The target is a DUF551 domain-containing protein from a marine sediment metagenome.

Target sequence: MNECKWISADHLPPNVDYGWSDRVLICQFKPGDLHPMLLLASYNFPSGEWRSAMGIIENVTHWQPLPDYPREEGR

Starting antibody Fv, numbered sequentially along each chain: VH: EVQLVESGGGLVQPGRSLKLSCLASGSTSNIASMKWIRQAPGKGLEWVASIYIERGSIYYADTVKGRFTISRDNARNTLYLQMTSLRSEDTALYYCAAYEVDPSGIVTEFWGPGTVVTVSS VL: EIVLTQSPTTMAASPGEKVTLNCLASSSVFSMTWYQQKSGASPKLWIYGTSTRVSGVPNRFSGSGSGTSYSLAISSMEAEDVATYYCLHLDLDGVLTFGAGTKLELK

Co-folded model of the target and the binder:
Amino acid sequence: MNECKWISADHLPPNVDYGWSDRVLICQFKPGDLHPMLLLASYNFPSGEWRSAMGIIENVTHWQPLPDYPREEGR
Amino acid sequence: EVQLVESGGGLVQPGRSLKLSCLASGSTSNIASMKWIRQAPGKGLEWVASIYIERGSIYYADTVKGRFTISRDNARNTLYLQMTSLRSEDTALYYCAAYEVDPSGIVTEFWGPGTVVTVSS
Amino acid sequence: EIVLTQSPTTMAASPGEKVTLNCLASSSVFSMTWYQQKSGASPKLWIYGTSTRVSGVPNRFSGSGSGTSYSLAISSMEAEDVATYYCLHLDLDGVLTFGAGTKLELK
């Protein structure tokens, strides 16, 4: 059973390249929502914004690192 | 301060293999990511591969995917690029770069001088 | 994959002139990065996040843009600014793309 270890968005994931954090799982809880949305996003330090393939993500409350990728190296 | 020195370049025939090394020295604890970037003679910059240190995420340019493998030996502070099935279009100066963010959030990027790879019959 | 088109390919400027280098992305992007490379030297990260100067980059350099259109400007050309400038984009899948570069020369 996997335990959810959410980190408050008050503590940002680190800047790892050109002002971007690594991609993480975020919890978005808009005002009035009964349930949060879970998305993949990166934090951009210069803009102060969370971003996904869909654009800017507002109301990010928590995040957690992604699990390790399956290792499928060609060799 | 970080110093990077690449090595392992040389003249090789098409289809052969070569392993590049990049030794990082100095204060390396704040390096967040490292890359191989190449530049063919008289040409622009081309990204080859990236490794993100904390998670170990690895990314390759499409032109090298399946042929090149980026890896890092944390104990030796050395980044590697194992190149196989080399082609003439892989001829370039290969740079190692390290992206650093210090505890205050200040970004610095360090580059080595590069190592020359020539793929020719 | 994103294609970055830099213009002009080559540009010359006199000391004191304003210089503007352009980078056009094939589709909308969130930010742009710039590198400076002097002849015979390794590239230097110059600007990231569209407008954030790396420590040590002179105030006369500025970056701007949004969507598909980005630029690097030098408010007053100096001889030490002679270099090739590359724009670069990092996408959310970790793919890096460089433009072909603009060579800036002293007139």

All structures and effects described here come from computation, and none has been confirmed by experiment.

Step 1 combines heavy-chain Y99R with light-chain S31N, using the starting design as the template. Y99, in CDR-H3, lies along target N15 through Y18 and hydrogen-bonds to N15 and the backbone of Y18 and G19, while S31 only grazes target W20 and N44. The variant is predicted to bind far more loosely than the template. It has no reliable modelled pose, so its contacts are unknown. A flexible, charged arginine is probably a poor substitute for a ring that fits so much of one loop, although S31N may contribute.

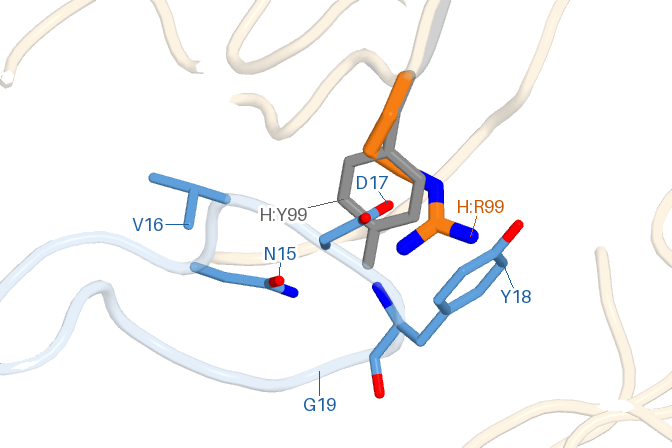
Heavy-chain Y99R is overlaid on the template's pose beside target N15 through G19, with the old side chain gray, the new one orange and target residues blue. Dashes in these pictures mark polar contacts in a single prediction; the text counts only contacts that most of the models share.

Step 2 makes two mutations in CDR-L3, light-chain D93R and L96G. D93 forms a salt bridge with target R23, and L96 rests against target Y18. Once both are made, the binder is expected to grip the target much more weakly than the template does. No dependable pose emerges. Either mutation could be responsible, since one places a positive charge near R23 and the other removes a nonpolar side chain from beside Y18.

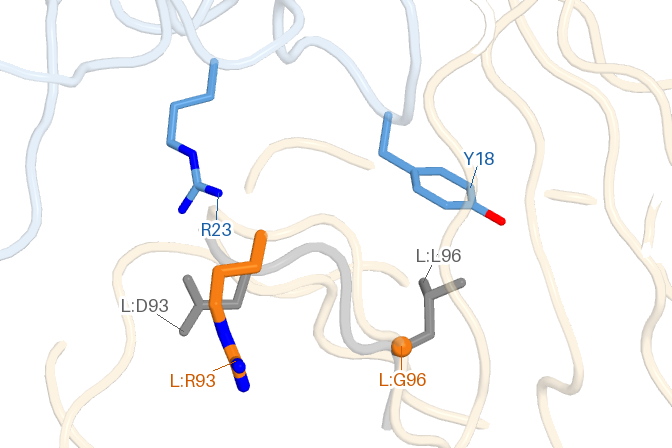
Light-chain D93R and L96G are shown with target Y18 and R23.

Step 3 pairs heavy-chain Y59F with light-chain Y48R. Y59 makes only marginal contact with target D22 and Y69, whereas the framework residue Y48 packs against target Y18, G19 and P46. This variant is predicted to bind far less avidly than the template, and its placement on the target is uncertain. Y59F removes only a hydroxyl, so the likelier cause is the exchange of the broad aromatic face at position 48 for a charged side chain.

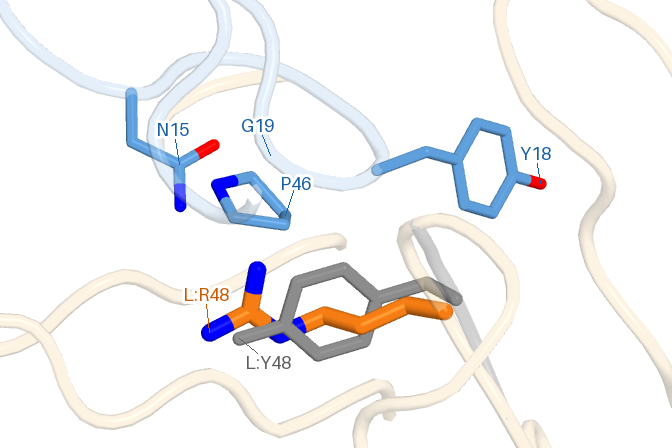
Light-chain Y48R is superimposed on the template's pose near target N15, Y18, G19 and P46.

Step 4 introduces light-chain F30I and L88P. F30 sits against target W20 and R51, and L88 against target Y18. With these mutations, the binder is predicted to fall below the template in affinity. I30 keeps both of its neighbors, but P88 has no persistent contact with the target. Proline may leave a gap beside Y18 or distort the base of CDR-L3, and isoleucine may cover W20 and R51 less well than a flat ring.

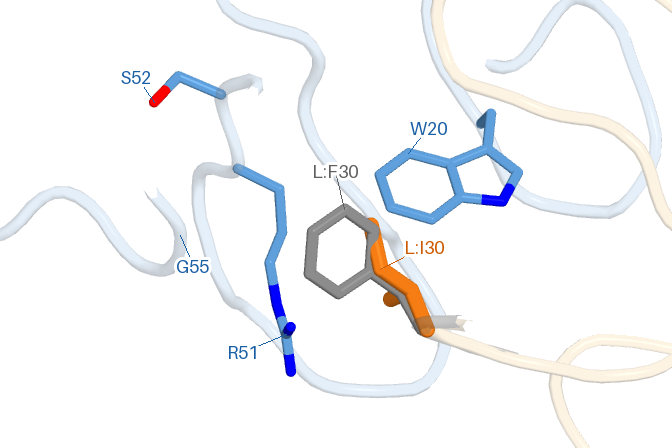
Light-chain F30I is shown with target W20, R51, S52 and G55.

Step 5 tests heavy-chain I106E and light-chain G94R, at two positions that make no steady contact with the target. The variant is predicted to bind more tightly than the template. E106 remains out of contact, while R94 hydrogen-bonds to target S42 and the backbone of S21. On the heavy chain, Y52 and Y59 now engage target D22 and R55 packs against target P65, though the hydrogen bonds from Y52 to D17 and from R55 to the P67 backbone disappear. The reach of arginine to unused polar groups plausibly explains the gain, but an indirect effect of I106E is not excluded. Both mutations enter the template.

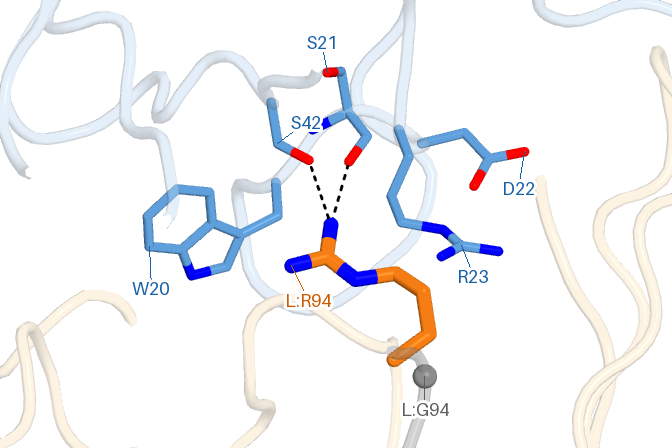
Light-chain G94R is shown with target W20, S21, D22, R23 and S42.

Step 6 shortens two leucines through light-chain L92A and L96V. In the current template, L92 contacts target S52 and A53, and L96 contacts target Y18. Once these mutations are made, the modelled grip on the target is much looser than the template's. A92 retains only S52, V96 no longer holds against Y18, and heavy-chain R55 leaves target P65. Heavy-chain Y52 regains its hydrogen bond to target D17, but this apparently cannot make up for the reduced packing by CDR-L3.

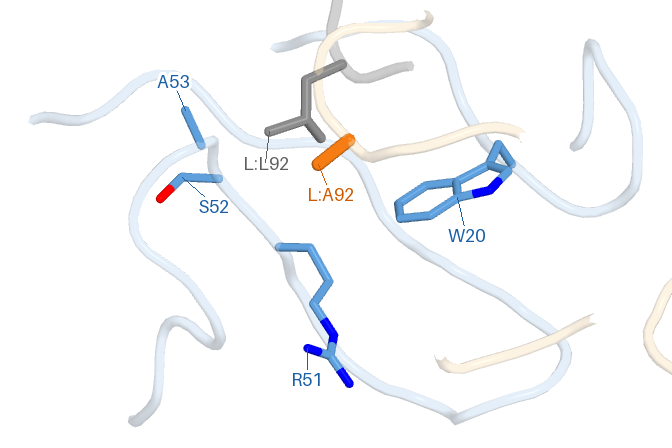
Light-chain L92A is shown with target W20, R51, S52 and A53.

Step 7 combines heavy-chain V101I with light-chain R94L. V101 rests on target N15, and R94 supplies the hydrogen bonds to target S21 and S42. The variant is expected to bind far less avidly than the template, and it cannot be positioned with confidence. Leucine cannot make those side-chain hydrogen bonds and would bring a nonpolar group to a polar patch. The larger isoleucine might also crowd N15.

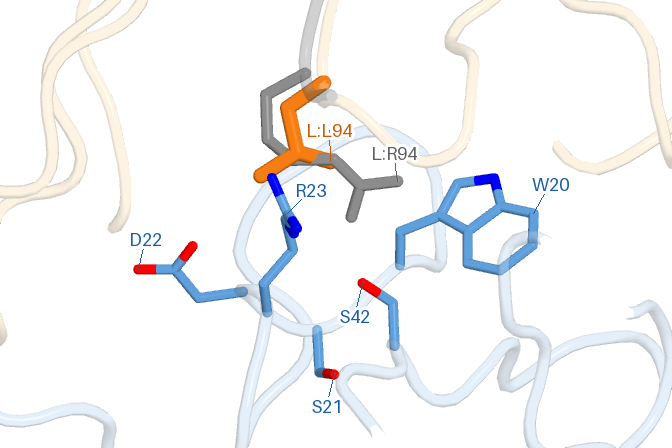
Light-chain R94L is shown with target W20 through R23 and S42.

Step 8 makes heavy-chain S57A and V101N. S57 hydrogen-bonds to target D22, and V101 packs against target N15. With this pair, predicted affinity drops below that of the template. A57 only brushes D22, whereas N101 stays against N15 and adds a hydrogen bond to its backbone. Heavy-chain E109 also gains a hydrogen bond to target Y18. The lost serine bond may outweigh these additions, or asparagine may pay more for shedding water than it recovers.

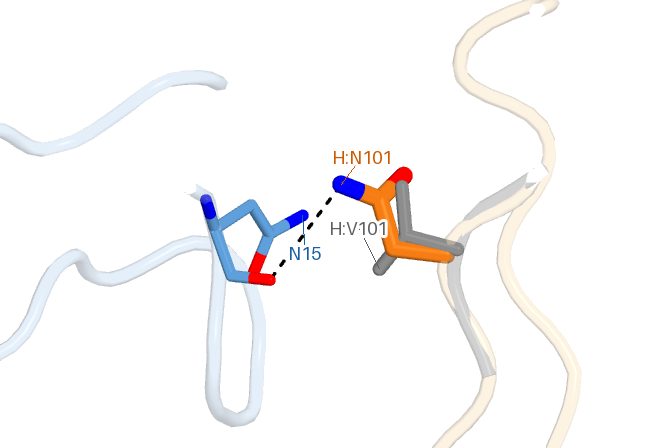
Heavy-chain V101N is shown with target N15.

Step 9 pairs heavy-chain I58V with light-chain Y48L. I58 has no lasting target contact, while Y48 spans target Y18, G19 and P46. The variant is predicted to be a looser binder than the template. V58 stays clear of the target, L48 reaches only Y18, and light-chain L45 loses its own contact with Y18. Several heavy-chain contacts shift, including new hydrogen bonds from S33 and Y52 to target D17. The result suggests that nonpolar character alone is insufficient at position 48, where the breadth of the ring seems to matter.

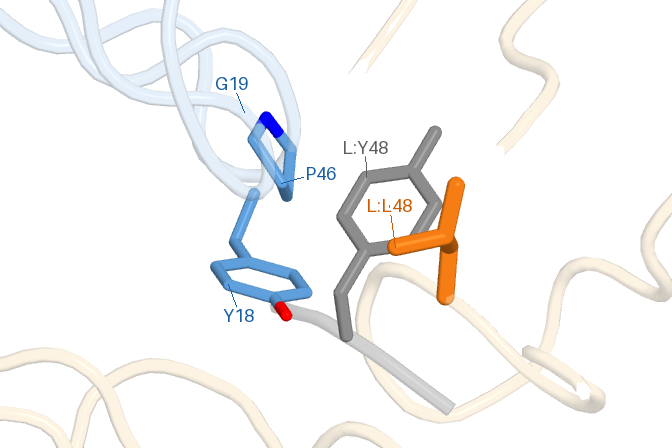
Light-chain Y48L is shown with target Y18, G19 and P46.

Step 10 introduces light-chain T52E and R94Q. T52, in CDR-L2, scarcely reaches target P46, and R94 bonds to target S21 and S42. With both in place, the binder is expected to grip the target about as tightly as the template does. E52 packs against P46, while Q94 makes only glancing contact with target D22, R23 and S42. A gain at one site may offset a loss at the other, or the R94 hydrogen bonds may matter less than step 5 suggests. Neither mutation is carried forward.

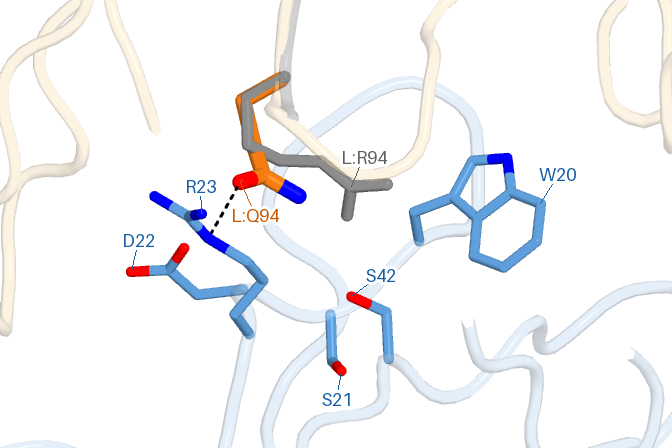
Light-chain R94Q is shown with target W20 through R23 and S42.

Step 11 tests heavy-chain Y99Q and light-chain G49R. Y99 packs and hydrogen-bonds along target N15 through G19, and G49 lies just within reach of target Y18 and P46. This variant is predicted to bind much less avidly than the template, with no trustworthy pose. Glutamine can form hydrogen bonds but lacks the packing surface of tyrosine, and an arginine may not fit in the space left by glycine.

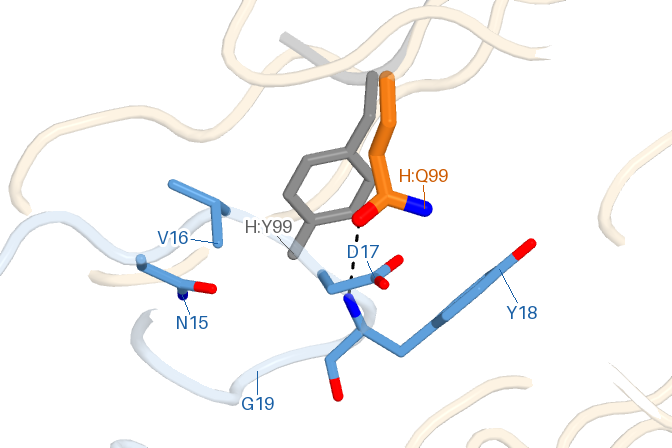
Heavy-chain Y99Q is shown with target N15 through G19.

Step 12 makes light-chain S31D and T52I. S31 skims target W20, and T52 skims target P46. With these mutations, the binder is predicted to surpass the template in affinity. D31 packs against W20 and hydrogen-bonds to both W20 and target N44, while I52 packs against P46. A carboxylate suits the NH donors of tryptophan and asparagine, and a nonpolar side chain suits the proline ring. Both may help, although their contributions are not separated. The pair joins the template.

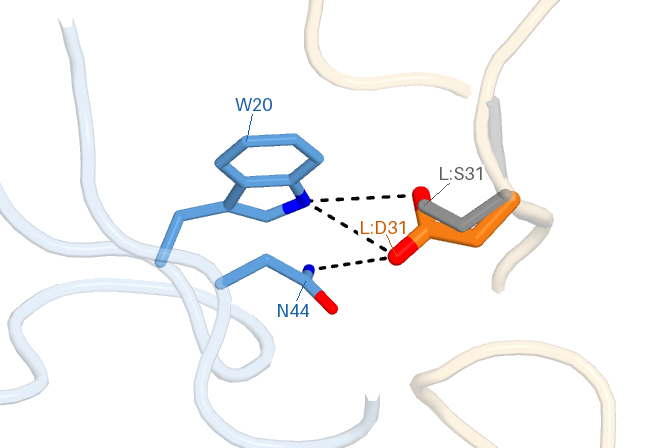
Light-chain S31D is shown with target W20 and N44.

Step 13 combines heavy-chain Y52W and Y99R. Y52, in CDR-H2, lies against target V16, D17 and D22, and Y99 runs along target N15 through G19. The predicted binding is far looser than the template's, and no credible pose is found. Arginine at position 99 has now given this result with two different partner mutations, which makes it the main suspect. The bulk of tryptophan could add to the damage.

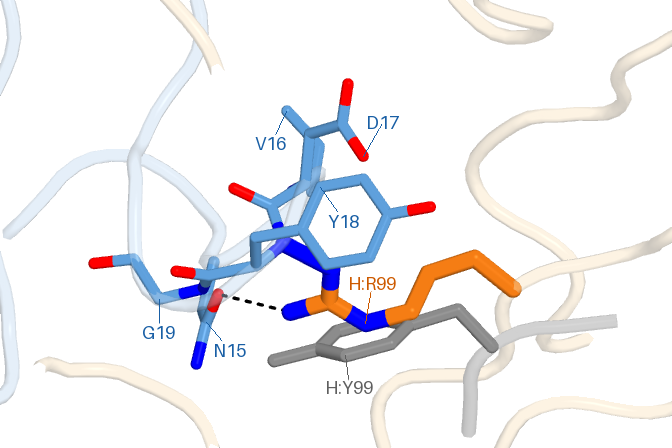
Heavy-chain Y99R is shown with target N15 through G19.

Step 14 introduces heavy-chain Y59R and Y99H. Y59 hydrogen-bonds to target D22, and Y99 holds the same stretch from N15 to G19. Once both are replaced, the binder is expected to grip more loosely than the template does. H99 keeps its packing against D17 and Y18 and the bond to the Y18 backbone, but loses N15, V16 and G19. R59 forms no stable contact despite the nearby negative charge, and heavy-chain Y52 and S57 also release D22. The decline is milder than with arginine or glutamine at position 99, perhaps because a smaller ring preserves part of the fit.

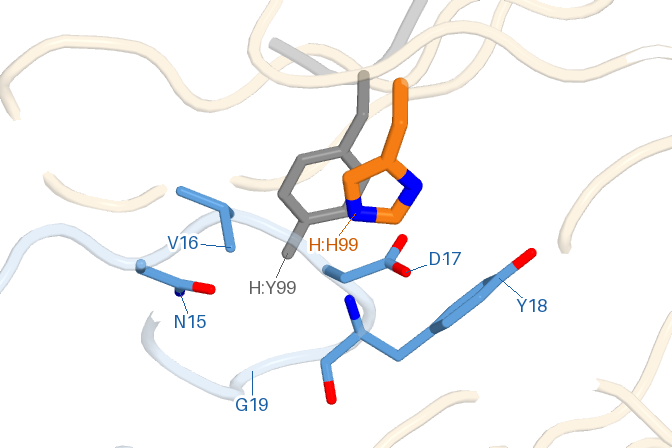
Heavy-chain Y99H is shown with target N15 through G19.

Step 15 pairs light-chain Y48S with L88I. Y48 covers target Y18, G19 and P46, and L88 also touches Y18. The variant is predicted to bind less avidly than the template. I88 maintains its contact, but S48 makes no consistent contact with the target. Loss of the aromatic surface is the more probable cause, in agreement with the other mutations at position 48.

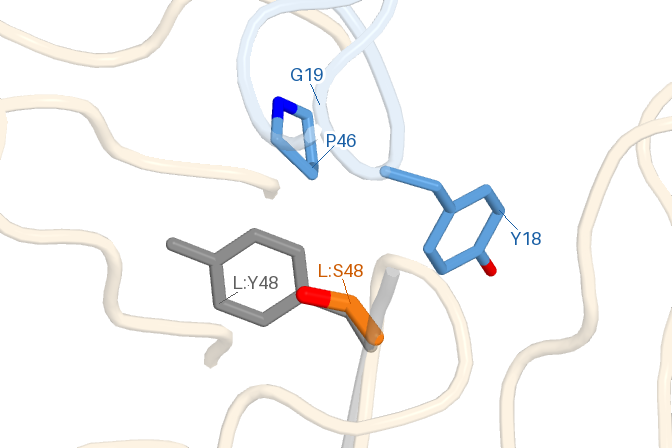
Light-chain Y48S is shown with target Y18, G19 and P46.

The best design overall is the template from step 12, which carries heavy-chain I106E and light-chain S31D, T52I and G94R. It is predicted to bind far better than the starting design, and its interface is modelled with moderate confidence.

Final sequence: VH: EVQLVESGGGLVQPGRSLKLSCLASGSTSNIASMKWIRQAPGKGLEWVASIYIERGSIYYADTVKGRFTISRDNARNTLYLQMTSLRSEDTALYYCAAYEVDPSGEVTEFWGPGTVVTVSS VL: EIVLTQSPTTMAASPGEKVTLNCLASSSVFDMTWYQQKSGASPKLWIYGTSIRVSGVPNRFSGSGSGTSYSLAISSMEAEDVATYYCLHLDLDRVLTFGAGTKLELK

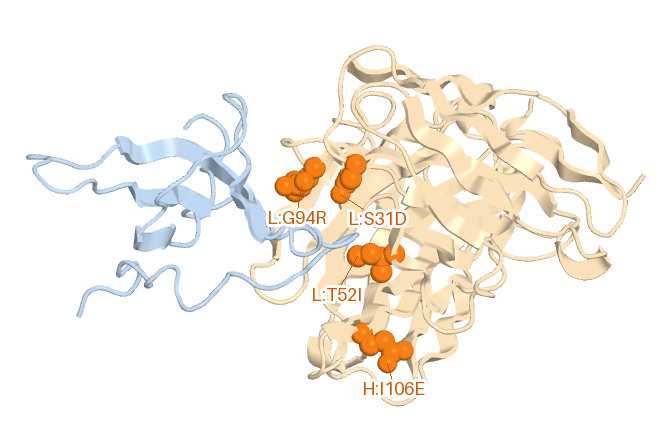
The whole final complex is shown with the target pale blue, the binder pale orange and the side chains that differ from the start as orange spheres.

The predictions favor a binder that encloses the target loop from N15 to W20, above all Y18. Tyrosines are preferred at heavy-chain 99 and light-chain 48, with light-chain L88 and L96 against Y18 and F30 and L92 packing nearby. Light-chain Y35, which hydrogen-bonds to Y18, and heavy-chain K35, which forms a salt bridge with target D17, belong to this core but are untested.

Around the core, the predictions favor matched partners: hydroxyls at heavy-chain 57 and 59 for target D22, an acid at light-chain 93 for target R23, and an aspartate at light-chain 31 for target W20 and N44. They also favor a side chain at light-chain 52 large enough to pack against target P46, and a long polar residue at light-chain 94 near target S21 and S42.

The changes to avoid are replacing either key tyrosine, shortening the CDR-L3 leucines, reversing the charge facing R23 and making light-chain 94 nonpolar. Because every step changes two residues, each of these preferences is an inference, best supported at heavy-chain 99 and light-chain 48, where several different replacements all accompany weaker predicted binding.